# Side-chain swaps in a minibinder against a cyanobacterial GCN5-related N-acetyltransferase

The site on this GCN5-related N-acetyltransferase from Cyanophyceae poses a mixed chemical problem: a positively charged loop leads into the exposed backbone at the start of one helix, while a neighbouring helix presents aromatic and aliphatic side chains flanked by charges.

Target sequence: MTLQLREALPQHSDMLLEFMAEFNREEGISFDPELYRARIDAAFQFPHFVKVWLVIANSSPIGYAILTFTFSFEFSGIQATIDEIYLCSTERRKGLGTLTLELLECEAANSGAKTLWGDISDEKPWLSIFYERAGFKRYPYRPYSKQLSSSGESIQQNTTIR

Starting minibinder, 75 residues: SFGRLIEEFEDMFYDVIALVKGTPEQKAELVEVLEAQVEGVKDIEDKKEFEDEFVANVEEILDLIDKFKEENANQ

In silico complex, binder last:
Amino acid sequence: MTLQLREALPQHSDMLLEFMAEFNREEGISFDPELYRARIDAAFQFPHFVKVWLVIANSSPIGYAILTFTFSFEFSGIQATIDEIYLCSTERRKGLGTLTLELLECEAANSGAKTLWGDISDEKPWLSIFYERAGFKRYPYRPYSKQLSSSGESIQQNTTIR
Amino acid sequence: SFGRLIEEFEDMFYDVIALVKGTPEQKAELVEVLEAQVEGVKDIEDKKEFEDEFVANVEEILDLIDKFKEENANQ
Repeated sequence: MTLQLREALPQHSDMLLEFMAEFNREEGISFDPELYRARIDAAFQFPHFVKVWLVIANSSPIGYAILTFTFSFEFSGIQATIDEIYLCSTERRKGLGTLTLELLECEAANSGAKTLWGDISDEKPWLSIFYERAGFKRYPYRPYSKQLSSSGESIQQNTTIR
Repeated sequence: SFGRLIEEFEDMFYDVIALVKGTPEQKAELVEVLEAQVEGVKDIEDKKEFEDEFVANVEEILDLIDKFKEENANQ
């Protein structure tokens, strides 16, 4: 069994769209293919801010993962954030999710990031223990957000890590 | 919904257990603990009680995994 990440290219857009449709179906979320296609196109236009990876098991794509990147003045460097990890349902419970996370840590470092970040839903407090045992530390600031609308009508939904 | 959260918890820990290097008996014990934890939270309706039980469950199963990793490293 071989697991690897391959950076996605525009030629993989239809494949990514299929995985994202399946993810939304599993989550009970309505799926808008034009929205997701625009997101995929935007990701390819902004490779310094977002990278999409195919997760490959034994030469077959089984899912995708998304890293986003920002520059932190506080930490004098690039931060990577795990935006999403998805594996198709038939490939779960085999350790591949955990291995994918380990590969993403390597890819974040290879992309120049000094830190790796993940978000934890308040509905899943147990993830704090999981992340802490993996070496993550709680950051002592709570993010706040505001929807910008008039001149920025192209409003995008955020995704969360599973 | 708690049902979805329970499913995600179960998926995650089956995934972790798949990577534990251990005897068939050790892996069977981990699966038994996980299944008992899932069963123990299915009927919890209070949000705080549910969250507290999940935190305790995570600590329990991770400690058992660490115990087995130590035992197997000494073999």

The binder meets the site with its first and third helices. All complexes are modelled, and all binding outcomes are predicted from them rather than measured. Each variant is built on the incumbent, the best design so far.

1. Against the starting design, the binder carrying Phe9 to Ala and Phe54 to Met shows a large predicted gain in affinity. Ala9 nearly loses contact with target Trp126, Met54 retains it, and binder Phe50 and Val55 now reach it too. Removing bulky rings may let the helices settle around the tryptophan, though neither swap is isolated. Both are carried forward.

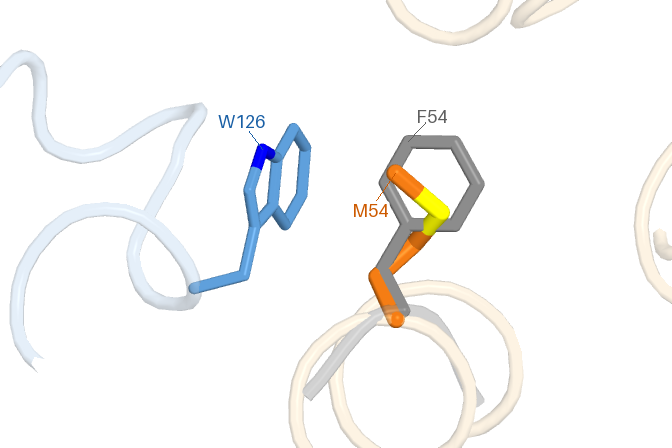
Phe54 to Met beside target Trp126, with the old side chain gray, the new one orange and the target blue. Dashes in these pictures mark polar contacts in a single prediction; the text follows the consensus of the predictions, so the two can differ.

2. The computed verdict on Leu62 to Phe is improved binding. The ring keeps leucine's contacts with target Ile129 and Arg133 and adds Phe130, which binder Phe13 and Val16 now also touch. The larger side chain plausibly completes a hydrophobic cluster. This variant becomes the incumbent.

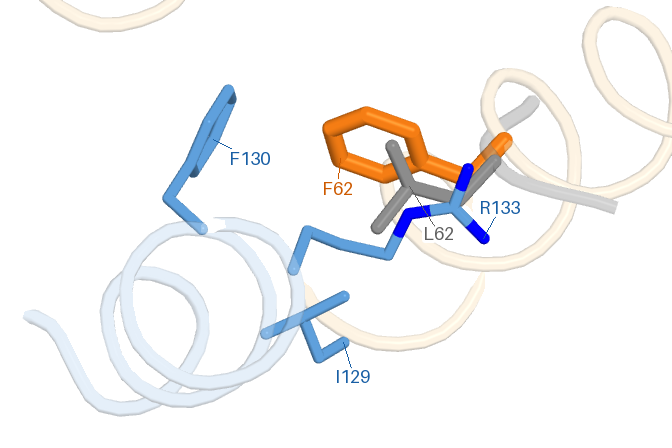
Leu62 to Phe with target Ile129, Phe130 and Arg133.

3. Once Val16 to Ile is introduced, the binder is predicted to bind much as before. Either side chain rests against target Phe130, so the extra carbon appears to add little. Val16 stays.

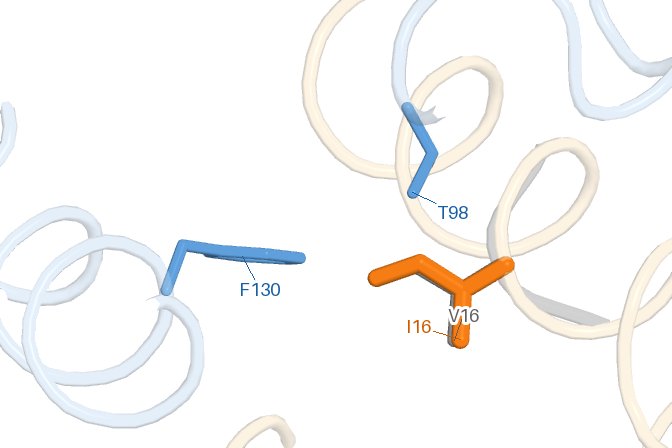
Val16 to Ile with target Thr98 and Phe130.

4. With Met12 to Gln and Val55 to Ile in place, modelled binding is about the same as the incumbent's. Gln12 keeps methionine's contact with target Phe130 but loses Leu127, while Ile55 meets target Pro125 and Trp126 as valine does. Neither swap is kept.

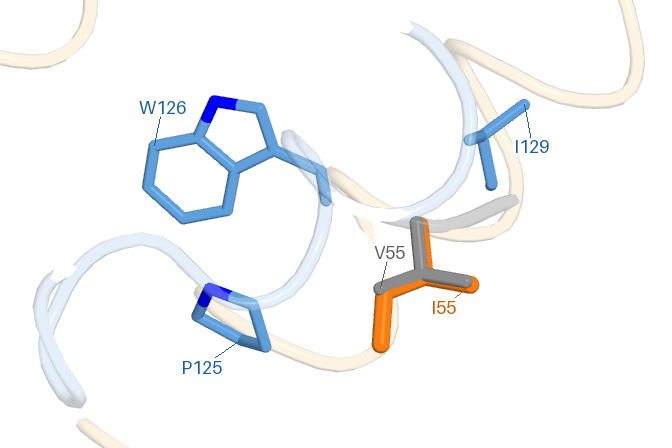
Val55 to Ile with target Pro125, Trp126 and Ile129.

5. Compared with the incumbent, the binder carrying Leu5 to Phe shows essentially no change in predicted affinity. Phenylalanine still lies against target Lys124 and Trp126 and extends to Glu123, a charged residue that probably offers a nonpolar ring little. Leu5 stays.

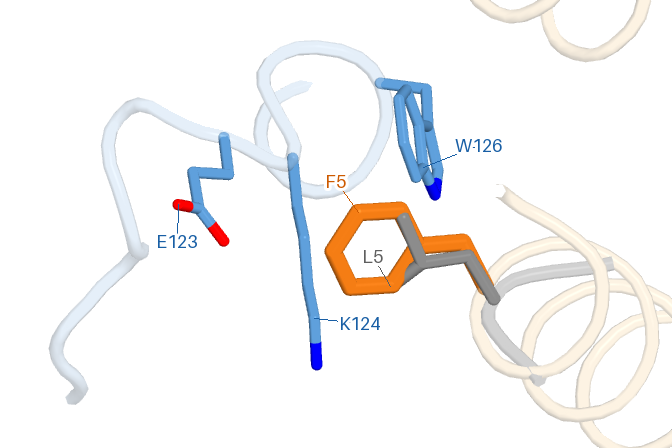
Leu5 to Phe with target Glu123, Lys124 and Trp126.

6. The predicted verdict on Met12 to Pro and Phe13 to Leu is roughly unchanged binding. Both positions still touch target Phe130, but position 12 loses target Leu127. Proline usually strains a helix, and this pairing cannot distinguish harmless swaps from opposing effects. The incumbent stands.

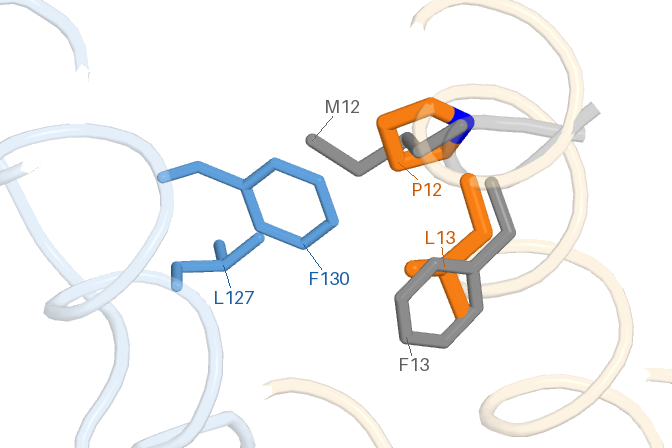
Met12 to Pro and Phe13 to Leu with target Leu127 and Phe130.

7. Once Asp15 to His and Val55 to Ile are introduced, the binder is expected to bind far more loosely. Asp15 hydrogen-bonds to the target backbone from Lys94 through Thr98 and to the Thr98 side chain, whereas histidine bonds only to the backbone of Gly95 and Leu99. Ile55 keeps valine's contacts, and salt bridges from binder Glu10 and Asp11 to target Arg93 and Arg92, respectively, disappear. A carboxylate suits the free amides at a helix start, so the disrupted polar network may contribute, although neither swap is tested alone. Both are dropped.

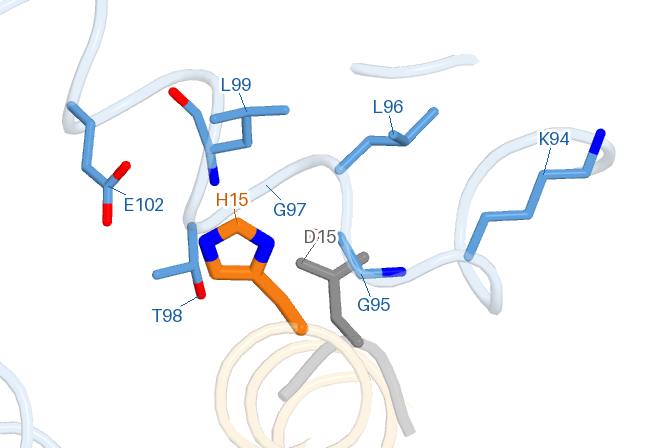
Asp15 to His with target Lys94 through Leu99 and Glu102.

8. With Glu51 to Ile in place, predicted binding is about level with the incumbent's. Both side chains lean on target Pro125, suggesting that this contact needs no charge. Glu51 stays.

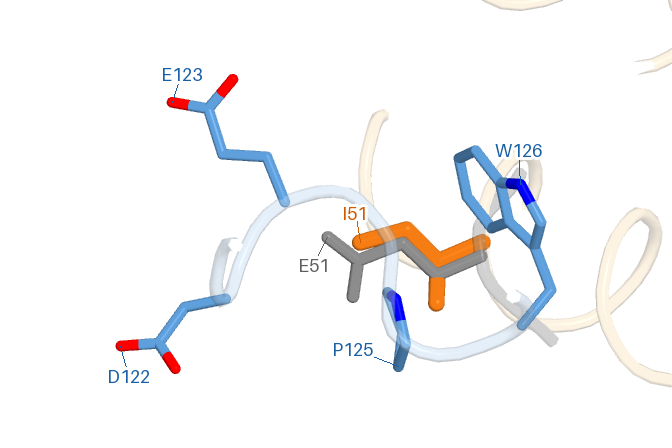
Glu51 to Ile with target Asp122, Glu123, Pro125 and Trp126.

9. Relative to the incumbent, the binder carrying Glu8 to Ser shows a large loss of predicted affinity. Glutamate forms a salt bridge with target Lys124, which the short, neutral serine only grazes, and binder Arg4 also stops resting against target Glu27. The missing charge pair is the likeliest cause. Glu8 stays.

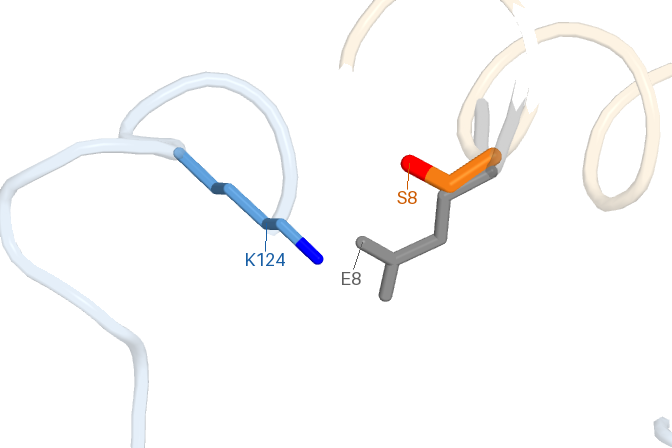
Glu8 to Ser with target Lys124.

10. The modelled verdict on Leu5 to Tyr is essentially unchanged binding. Tyrosine preserves the contacts with target Lys124 and Trp126 and adds a hydrogen bond to Glu123, which may merely replace one with water. Leu5 again stays.

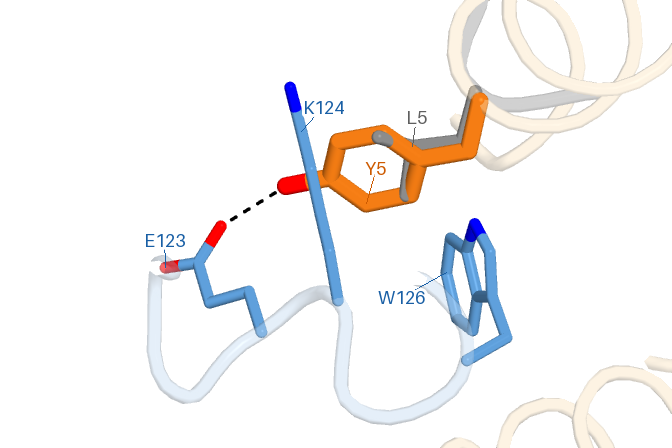
Leu5 to Tyr with target Glu123, Lys124 and Trp126.

11. Once Asp11 to Glu and Asp15 to Glu are introduced, the binder is predicted to bind more loosely. Position 11 keeps its salt bridge to target Arg93 but loses that to Arg92. Position 15 gains a hydrogen bond to the target backbone at Arg93 but gives up those to Lys94 and Thr98. Charge is conserved, so added length is the probable difficulty, at either position or both. The aspartates stay.

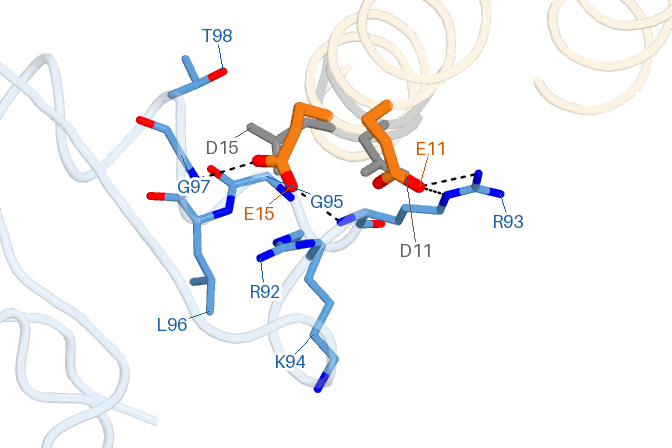
Asp11 to Glu and Asp15 to Glu with target Arg92 through Thr98.

12. With Arg4 to Lys in place, computed binding is about the same as the incumbent's. Arginine touches target Glu27 and hydrogen-bonds to its backbone, while lysine bonds to the backbone of neighbouring Glu26, apparently an even trade. Arg4 stays.

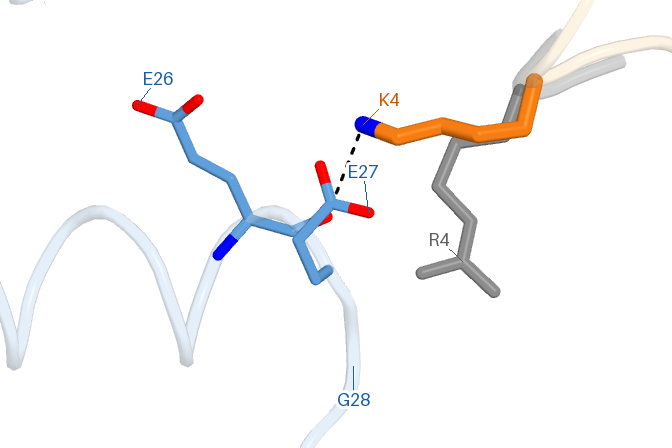
Arg4 to Lys with target Glu26, Glu27 and Gly28.

13. Compared with the incumbent, the binder carrying Val16 to Gln shows no appreciable change in predicted affinity. A nonpolar contact with target Phe130 gives way to a hydrogen bond with target Thr98, while binder Asp15 loses its own bond to that side chain. The changes may cancel, and Val16 stays.

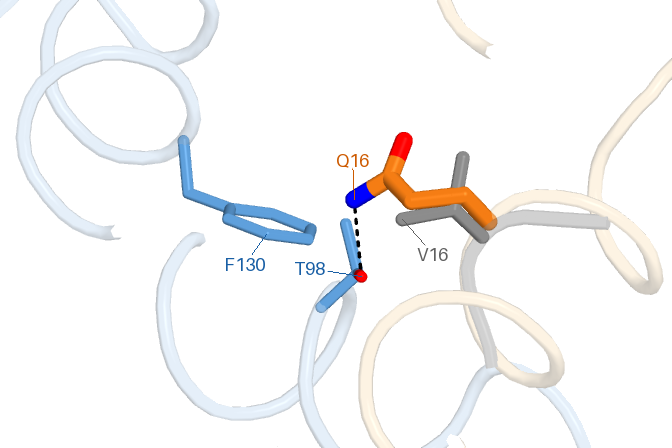
Val16 to Gln with target Thr98 and Phe130.

14. The computed verdict on Tyr14 to Gln and Phe50 to Tyr is greatly reduced binding. The positions keep their respective target partners, Arg93 and Trp126, so the local contacts do not explain it. Binder Phe2 gains contacts with target Ile82, Gly118 and Tyr131, while binder Arg4 and Leu5 lose target Glu27 and Lys124, hinting that the first helix shifts. Neither swap can be singled out, and neither is kept.

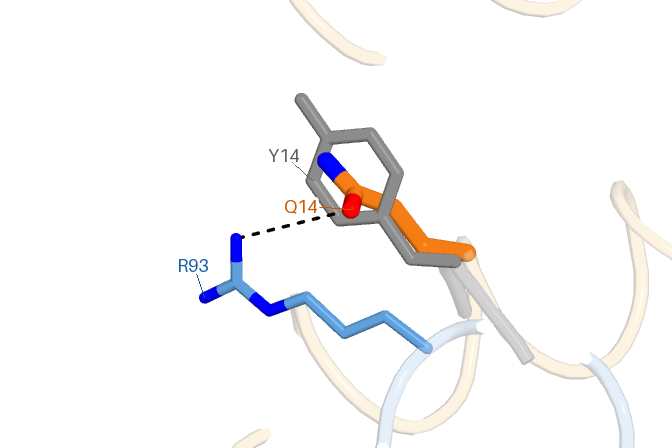
Tyr14 to Gln with target Arg93.

15. Once Phe13 to Leu is introduced, the binder is predicted to bind more tightly. Leucine retains the contact with target Phe130, and binder Arg4 gains a salt bridge to target Glu27. The smaller side chain may fit more comfortably, though the contacts do not settle this. The result suggests that Pro12 masks the benefit in variant 6. Leu13 is carried forward.

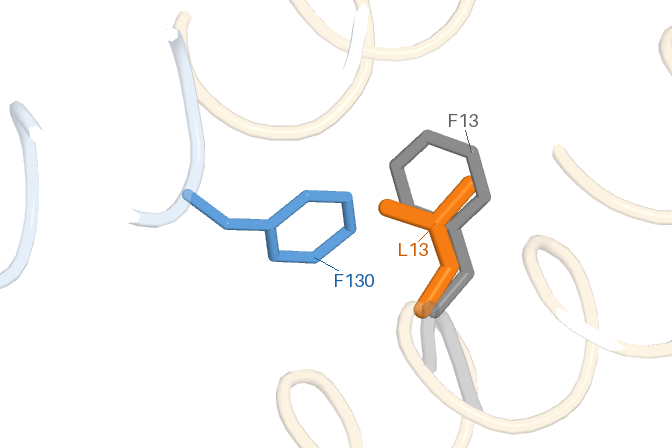
Phe13 to Leu with target Phe130.

16. With Glu10 to Gln in place, expected binding is about the same as the incumbent's. The salt bridge to target Arg93 becomes a hydrogen bond, which may suffice because binder Asp11 also pairs with that arginine. Glu10 stays.

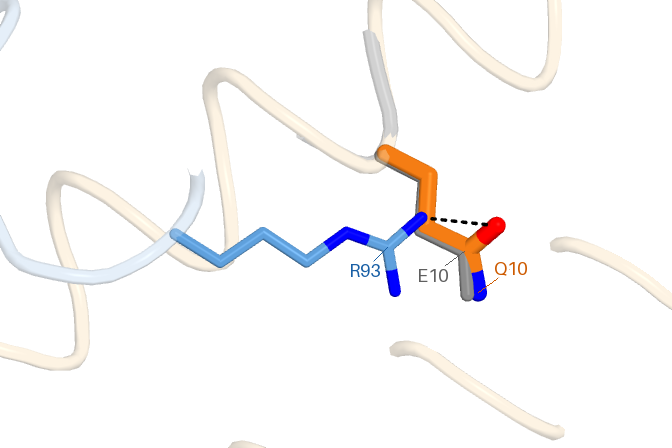
Glu10 to Gln with target Arg93.

The best design overall is variant 15, which combines Phe9 to Ala, Phe13 to Leu, Phe54 to Met and Leu62 to Phe. Its predicted binding is far better than the starting design's, and its interface is modelled with confidence.

Final sequence: SFGRLIEEAEDMLYDVIALVKGTPEQKAELVEVLEAQVEGVKDIEDKKEFEDEMVANVEEIFDLIDKFKEENANQ

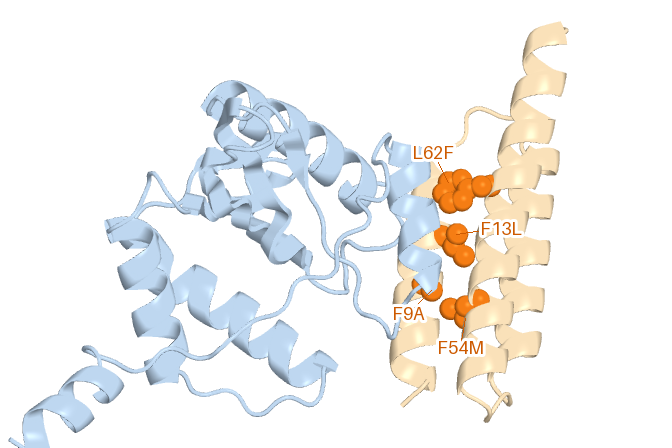
The final complex, with the target pale blue, the binder pale orange and the side chains that differ from the start as orange spheres.

On the nonpolar part of the site, the predictions favor well-fitted hydrophobic side chains over sheer bulk. Target Trp126 is best served by the binder's Ala9 and Met54 combination, with Leu5, Phe50, Val55 and Val58 around the ring. Near target Phe130, the preferred binder residues are phenylalanine at position 62 and the smaller leucine at 13.

On the polar part, the predictions favor acidic binder residues of suitable reach: Glu8 for target Lys124, Asp11 for target Arg92 and Arg93, and Asp15 for the target backbone from Lys94 through Thr98. Binder positions 4, 5, 10, 16 and 51 tolerate the alternatives tried without gaining from them. The changes to avoid are a short neutral residue at position 8 and, on the evidence of paired swaps only, proline at 12, histidine at 15 with isoleucine at 55, glutamate at both 11 and 15, and glutamine at 14 with tyrosine at 50.